# Side-chain changes in an antibody Fv against a RelE/ParE family toxin

## The starting design

The starting design is an antibody Fv modelled against a mostly helical face of a bacterial RelE/ParE family toxin, from a type II toxin-antitoxin system. It meets the target through the three CDR loops of VH, with no steady contact from VL. Every structure and outcome described here is a computed prediction, not a measurement.

Target sequence: MAYSVRIKRSAVKALGRIPKHDRVRIVDAIDGLAEHPHAGSSLKGGLRGLRRLRVGVYRVVYEVQDAALVILVVRVAHRGTVYRY

Starting design: VH: EVQLVQSGAEVKKPGASVKVSCKASGYIFELHDIHWVRQAPGQGLEWIGGIDPLNGNTKYRQKFQGRVTMTADTSTSTVYMELSSLRSEDTAVYYCARAKEKAVGNKIYSYLDVWGQGTLVTVSS VL: DVQVTQSPSSLSASVGDRVTITCRSSQSLQFSNGVNALSWYLHKPGKAPQLLIYEASKRASGVPDRFSGSGSGTDFTLTISSLQPEDFATYYCMQSYDDRFTFGQGTKVEIK

The predicted pose of the binder on its target:
């Protein structure tokens, strides 16, 4: 079974501020989650239930919704800022 | 589920312009480039150019530079290709195609994984 | 501009035959990490082109195992191990080493 990938509007906007070359890496990694939904690491604490995928200096925070077969990308940011707020 | 659906056939006179649309669905429109490729009767595939829908940046094959304009409308998930100063040799089937991209060092490799159904443009006097 | 040239321009073959098509580039298409910027497409009249092979050797989703790609640098090969009736079509290689793409001139595979 293949997962479908969705990305929150705010994460799409964040990708628009990332240089094209890095954005291509991130998008490729996000697409790969459809076949490997648990490739990222589980997050803890206030981010419990989310996972993190590392792409160079960037982080992709996402949720795996197994019942719906959906991967929801909730945040894309530089590693130094991804957990702010 | 990924689909590219193009506008219908066009008949034009020499000197006119044509604008072909390509509506995307089943994926996040802003995150993948769209390219245009044509095939004239009896000829091979010819790349025309591409557009990054996120920022509107375009690249065109040199022979089309100055005659082709590509635009994207993110609100409708639609790309447009307009070709002006039409000649009989512009008679062709025009395809849009979605690019998959991979960053490789400081370069980007692309390939065209999903194609639209094609739009016949006929230029006749 | 990077040029790619296919050989042969056309061929005749029977169902069950092994078919080999070559694509030669005017410059290396290999990136420093070993990836080759070459893809193969199948095109039948009245239908959209279909991606067969990317990165010179990787089969696209849903493409049968009889299709394989090989080669690196400047010389690439598409092989159809046992030609089927639905494989009679025109085949194109495409280089995408930079942001301006070039198709080969095409190879028409015909019955007999």

Residues are numbered sequentially along each chain, and binder residues are labelled VH or VL. In CDR-H1, VH Ile28 rests on target Ile7, VH Glu30 forms a salt bridge with target Arg9, and VH Leu31 lies against target Leu15 and Val27. An acidic cluster of VH Asp33, Asp52 and Glu101 pairs with target Lys20, and VH Asp52 also reaches target Arg23. In CDR-H2, VH Leu54 covers target Gly16 and Arg23. CDR-H3 runs over target Lys20, His21, Val24 and Arg25, and supplies a salt bridge from VH Lys100 to target Asp31.

Each trial makes one change to the working design, the best variant so far, and is compared with it.

## Trial 1: VH A103T

A103T in CDR-H3 leaves the modelled interface about as good as before. VH Ala103 touches target His21 and Arg25, and the larger threonine also reaches Val24. Elsewhere, VH Ile28 meets target Val5, VH His32 hydrogen-bonds to target Asp31 and VH Lys102 leans on target Asp28, while VH Ile108 loses target His21 and Val24. These gains and losses may cancel. Alanine stays.

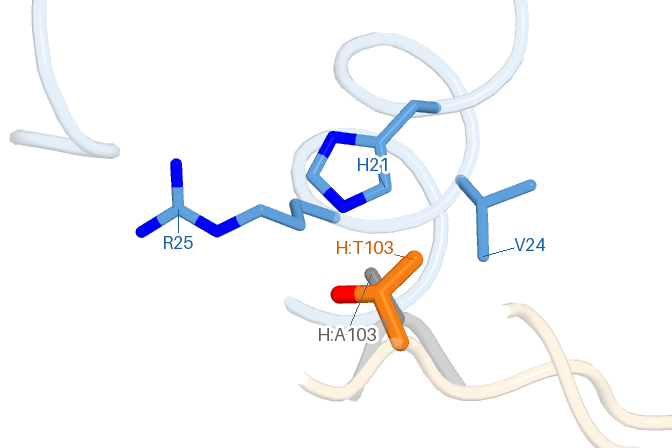
VH A103T is shown with the old side chain in gray, the new one in orange, and target His21, Val24 and Arg25 in blue. Each close-up shows one of several predicted models, with close polar atoms joined by dashes; the discussion ignores those that don't recur across predictions.

## Trial 2: VH L31I

L31I in CDR-H1 is expected neither to help nor to hurt. Leucine spans target Leu15 and Val27, whereas isoleucine, equally nonpolar but branched closer to the backbone, keeps only Val27. The contact with target Leu15 therefore appears dispensable. The working design is unchanged.

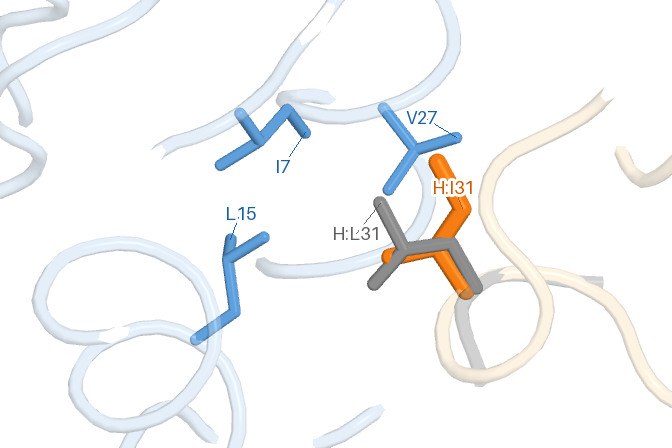
VH L31I is shown with target Ile7, Leu15 and Val27.

## Trial 3: VH L31D

With L31D at the same position, the modelled interface deteriorates sharply. The variant cannot be placed on the target with confidence, so there are no reliable new contacts to compare. A likely cause is the cost of stripping water from a carboxylate beside target Leu15 and Val27, whose side chains offer it no polar partner. Leucine is retained.

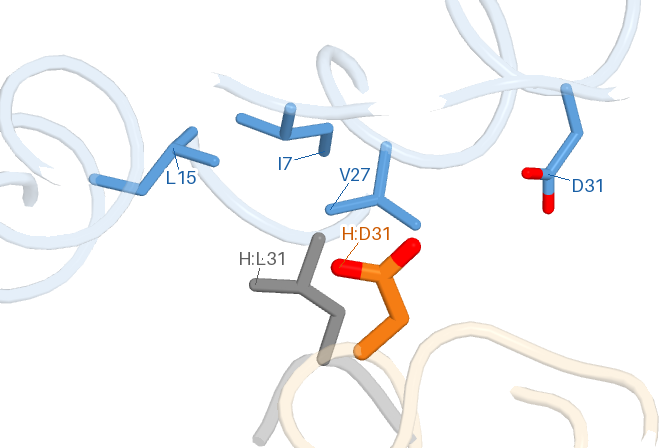
VH L31D is drawn beside target Ile7, Leu15, Val27 and Asp31.

## Trial 4: VH L54I

The modelled interface improves with L54I in CDR-H2. Both side chains lie against target Gly16 and Arg23, so the contacts do not explain the gain. Glycine leaves a shallow spot on a helix, and the less flexible, beta-branched isoleucine may fit it more closely. L54I enters the working design.

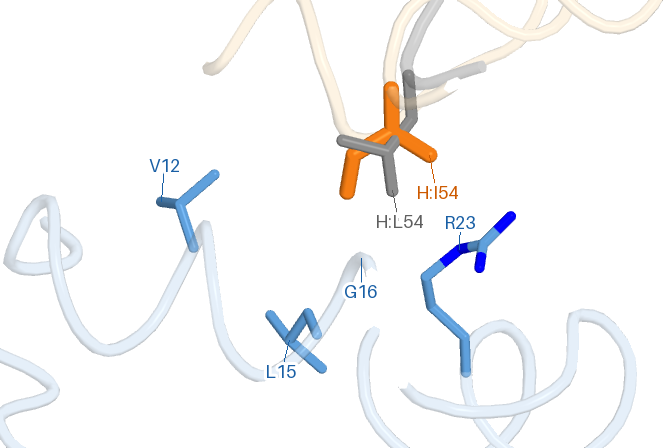
VH L54I appears with target Val12, Leu15, Gly16 and Arg23.

## Trial 5: VH E30R

The charge reversal E30R in CDR-H1 is expected to hurt. In the working design, VH Glu30 pairs with target Arg9 and rests against Val12. Arginine loses the salt bridge and only grazes target Val12. Repulsion from target Arg9 may add to the cost of the lost contacts. Glutamate stays.

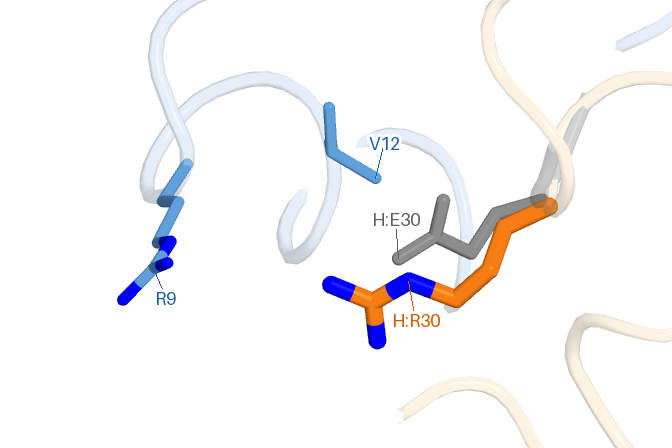
VH E30R is shown near target Arg9 and Val12.

## Trial 6: VH G105H

G105H in CDR-H3 makes little difference to the prediction. In the working design, VH Gly105 makes backbone hydrogen bonds to target His21 and Arg25, and histidine keeps only the bond to His21. Meanwhile VH Ala103 gains contact with target Val24, and VH Lys107 gains a backbone hydrogen bond to target His21. The loop seems to accommodate a side chain by trading contacts, and the change is not kept.

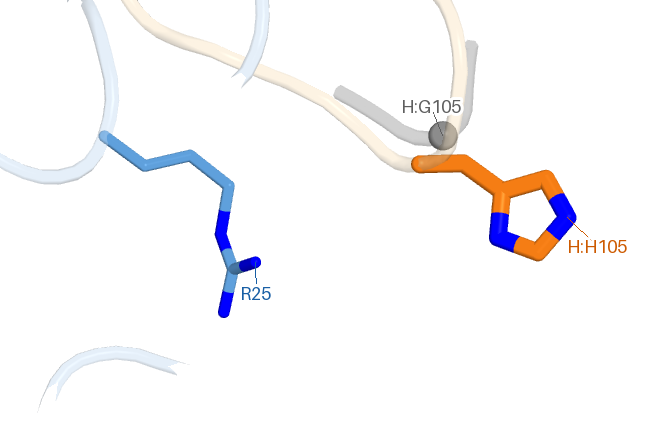
VH G105H is drawn with target Arg25.

## Trial 7: VH G105R

The modelled interface also holds level with G105R. Arginine retains the backbone hydrogen bond to target His21 and loses the one to Arg25, while VH Lys107 again picks up a backbone bond to target His21. That glycine, histidine and arginine fare alike suggests that the side chain matters little here. Glycine remains.

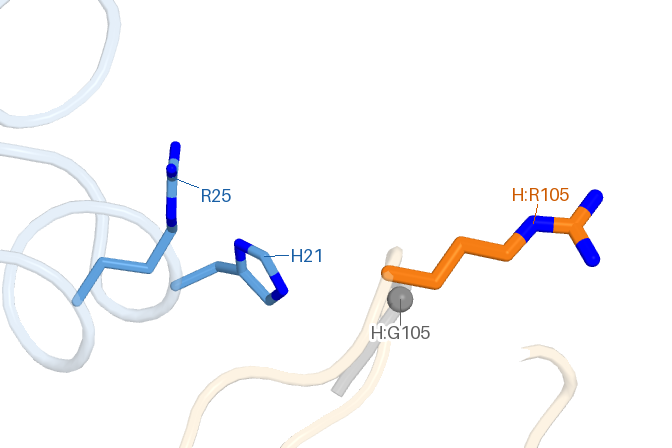
VH G105R appears with target His21 and Arg25.

## Trial 8: VH L31Q

L31Q in CDR-H1 is expected to hurt badly. Glutamine still touches target Val27 and loses Leu15, but isoleucine does the same without penalty, so that loss alone cannot explain the outcome. More plausibly, glutamine carries a polar amide into a nonpolar patch where its hydrogen bonds go unsatisfied. The change is dropped.

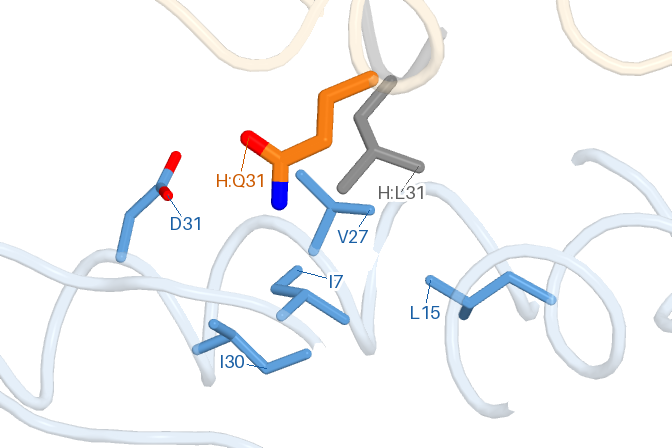
VH L31Q is shown among target Ile7, Leu15, Val27, Ile30 and Asp31.

## Trial 9: VH L31T

With L31T, predicted binding is about the same. Threonine keeps leucine's contact with target Val27 and gives up Leu15. It is beta-branched like isoleucine, and may present its methyl group to the patch without deeply burying its hydroxyl. That would explain why it is tolerated where the more polar aspartate and glutamine are not. Leucine stays.

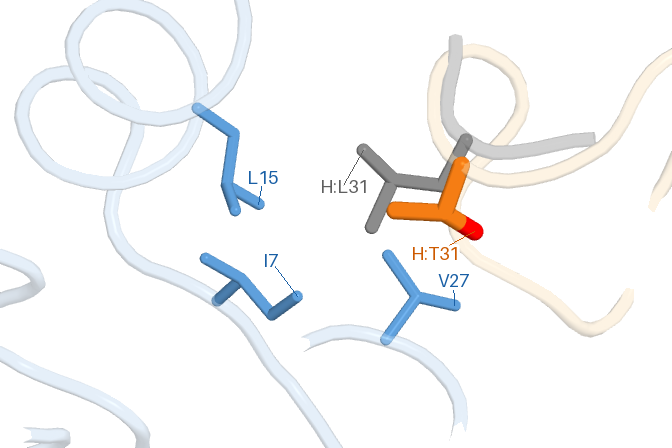
VH L31T is drawn with target Ile7, Leu15 and Val27.

## Trial 10: VL F101H

F101H in CDR-L3 is predicted to be neutral. Neither phenylalanine nor the more polar histidine makes a lasting contact with the target, which is consistent with the ring's chemistry having little effect. The change is not carried forward.

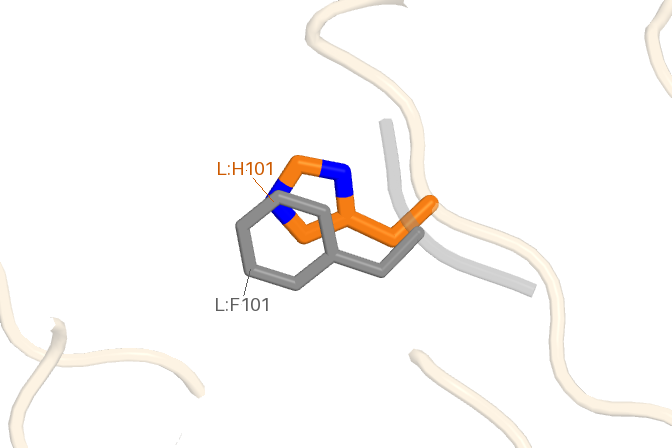
VL F101H is shown with no target residue close enough to draw.

## Trial 11: VH V104Y

The modelled interface neither improves nor deteriorates with V104Y in CDR-H3. Valine only brushes target His21, and tyrosine, despite its size, finds no steady partner. On the same loop, VH Lys102 gains contact with target Asp28 and VH Ala103 with target Val24, without net benefit. Valine is retained.

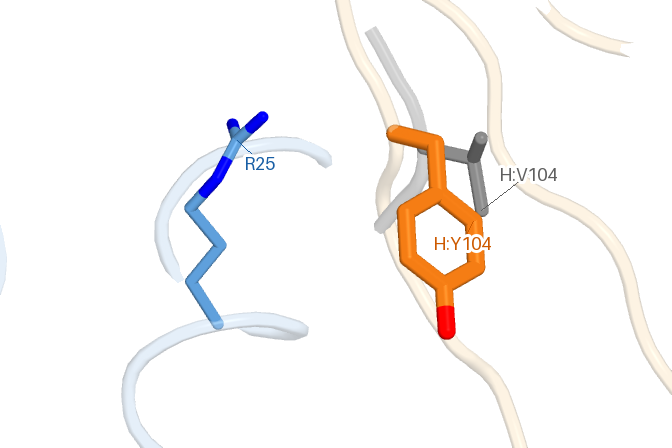
VH V104Y appears near target Arg25.

## Trial 12: VH L31I with L54I present

L31I, now made in the design carrying L54I, again has no clear predicted effect. As before, isoleucine keeps target Val27 and loses Leu15. The repeat suggests that the change in CDR-H2 does not alter this tolerance in CDR-H1. The working design keeps leucine.

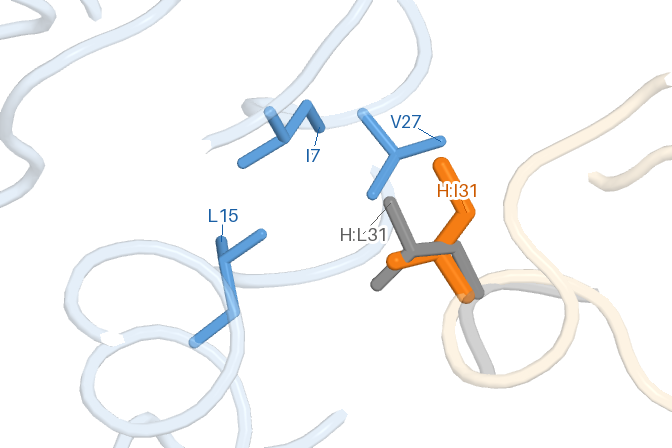
VH L31I is drawn against target Ile7, Leu15 and Val27.

## Trial 13: VH K107S

K107S in CDR-H3 leaves the prediction essentially unchanged. Lysine has only a glancing contact with target His21, whereas the serine variant makes a backbone hydrogen bond to it. Such a bond may largely replace one to water and so add little. The change is set aside.

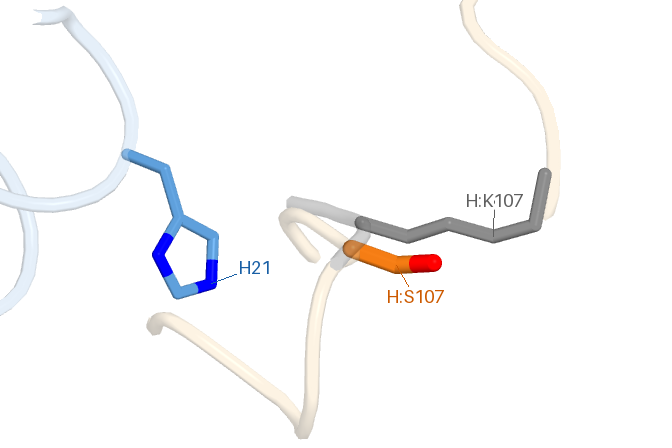
VH K107S is shown with target His21.

## Trial 14: VH H32K

H32K in CDR-H1 is expected to help. Histidine sits at the margin of target Val27 and Asp31, while the longer, positively charged lysine forms a salt bridge with Asp31. VH Lys100 loses its own bridge to that residue, so the aspartate changes partners. The gain suggests that VH position 32 is the better place from which to pair with it. H32K joins L54I in the working design.

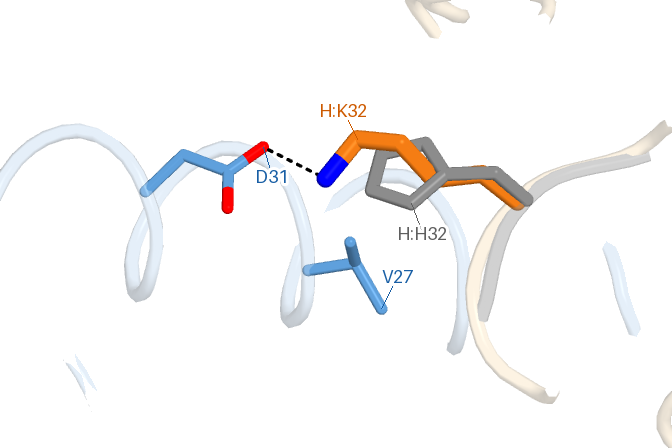
VH H32K is drawn with target Val27 and Asp31.

## Trial 15: VH I28T

With I28T in CDR-H1, the modelled interface improves. Isoleucine rests on target Ile7, in a strand, whereas threonine lies against target Val12, in a helix. The smaller, more polar side chain may suit a partly exposed site or let the loop settle toward the helix, though the exchange of contacts does not establish why. I28T is carried forward.

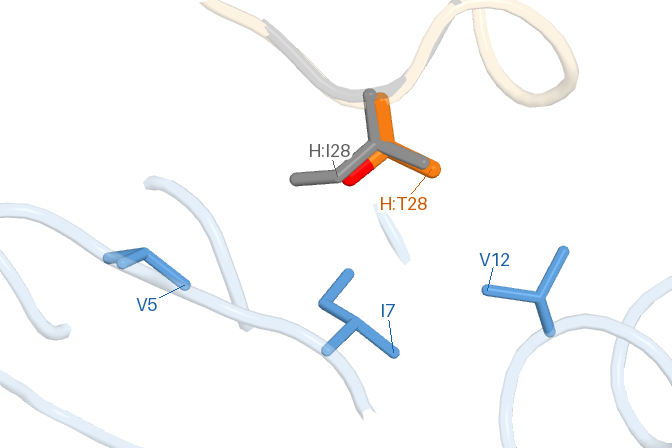
VH I28T appears with target Val5, Ile7 and Val12.

## Trial 16: VL F31L

F31L in CDR-L1 is expected to make no real difference. Neither the aromatic ring nor the aliphatic side chain replacing it engages the target consistently, so the position appears to lie outside the interface. Phenylalanine stays.

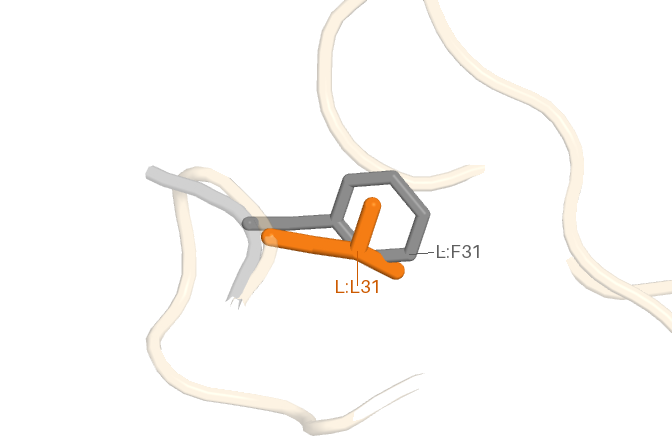
VL F31L is shown without target residues, as none is near enough.

## Trial 17: VH V104H

The modelled interface fares about the same with V104H in CDR-H3. Valine's light touch on target His21 is lost, and histidine has no stable contact of its own. Elsewhere, VH Lys100 regains its salt bridge with target Asp31, VH Lys102 meets target Asp28, and VH Gly105 gains a backbone hydrogen bond to target Arg25. Added contacts evidently need not mean a better prediction. Valine remains.

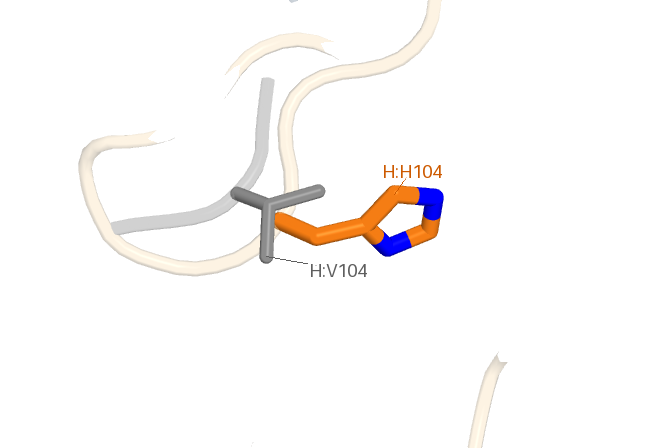
VH V104H is shown with no target residue within drawing range.

## Trial 18: VH S110A

S110A in CDR-H3 is neutral in the prediction. It removes a hydroxyl at a position where neither serine nor alanine holds a contact with the target, so there is probably little at stake. The change is not kept.

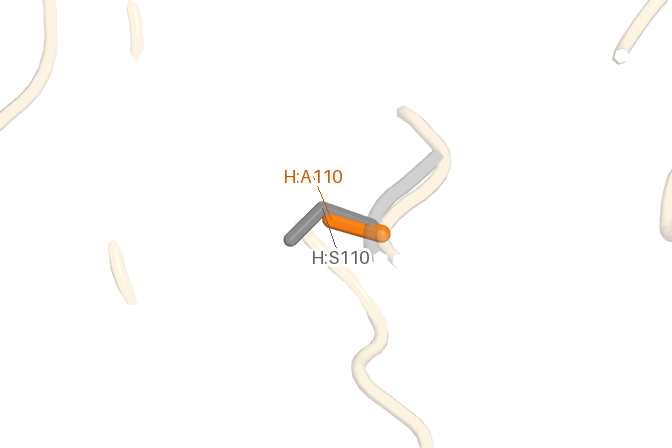
VH S110A is drawn without target residues, since none lies close by.

## The best design

The best design overall carries VH L54I, H32K and I28T. Its interface is predicted with confidence and ranks far above that of the starting design.

Final design: VH: EVQLVQSGAEVKKPGASVKVSCKASGYTFELKDIHWVRQAPGQGLEWIGGIDPINGNTKYRQKFQGRVTMTADTSTSTVYMELSSLRSEDTAVYYCARAKEKAVGNKIYSYLDVWGQGTLVTVSS VL: DVQVTQSPSSLSASVGDRVTITCRSSQSLQFSNGVNALSWYLHKPGKAPQLLIYEASKRASGVPDRFSGSGSGTDFTLTISSLQPEDFATYYCMQSYDDRFTFGQGTKVEIK

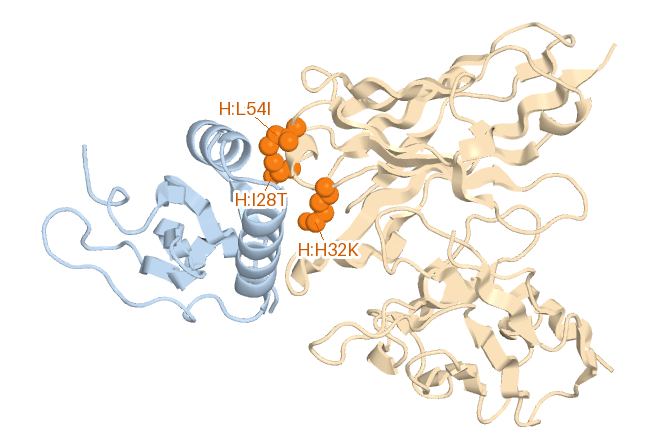
The whole final complex is shown with the target in pale blue, the binder in pale orange, and the side chains changed by VH I28T, H32K and L54I as orange spheres.

## What this target wants from a binder

The predictions favor a VH surface that matches the charges on the target's helical face and covers the nonpolar patches between them. In the final model, VH Asp33, Asp52 and Glu101 surround target Lys20, and VH Asp52 also pairs with target Arg23. VH Ala103, Gly105 and Ile108 cover the area around target His21, Val24 and Arg25. The acidic cluster and VH Ile108 are never varied, so their importance is inferred from contacts alone.

Among the positions varied, the predictions favor lysine over histidine at VH 32, facing target Asp31, and isoleucine over leucine at VH 54, against target Gly16 and Arg23. At VH 28 they prefer threonine, beside target Val12, to isoleucine. VH 31 appears to need nonpolar surface against target Val27, which leucine, isoleucine and threonine all supply.

The changes to avoid most are aspartate and glutamine at VH 31. Arginine at VH 30 is also disfavored relative to glutamate, although in the final model that glutamate rests on target Val12 without its earlier salt bridge to Arg9. The changes tried at VH 103, 104, 105, 107 and 110, and at VL 31 and 101, are tolerated but bring no predicted gain in binding.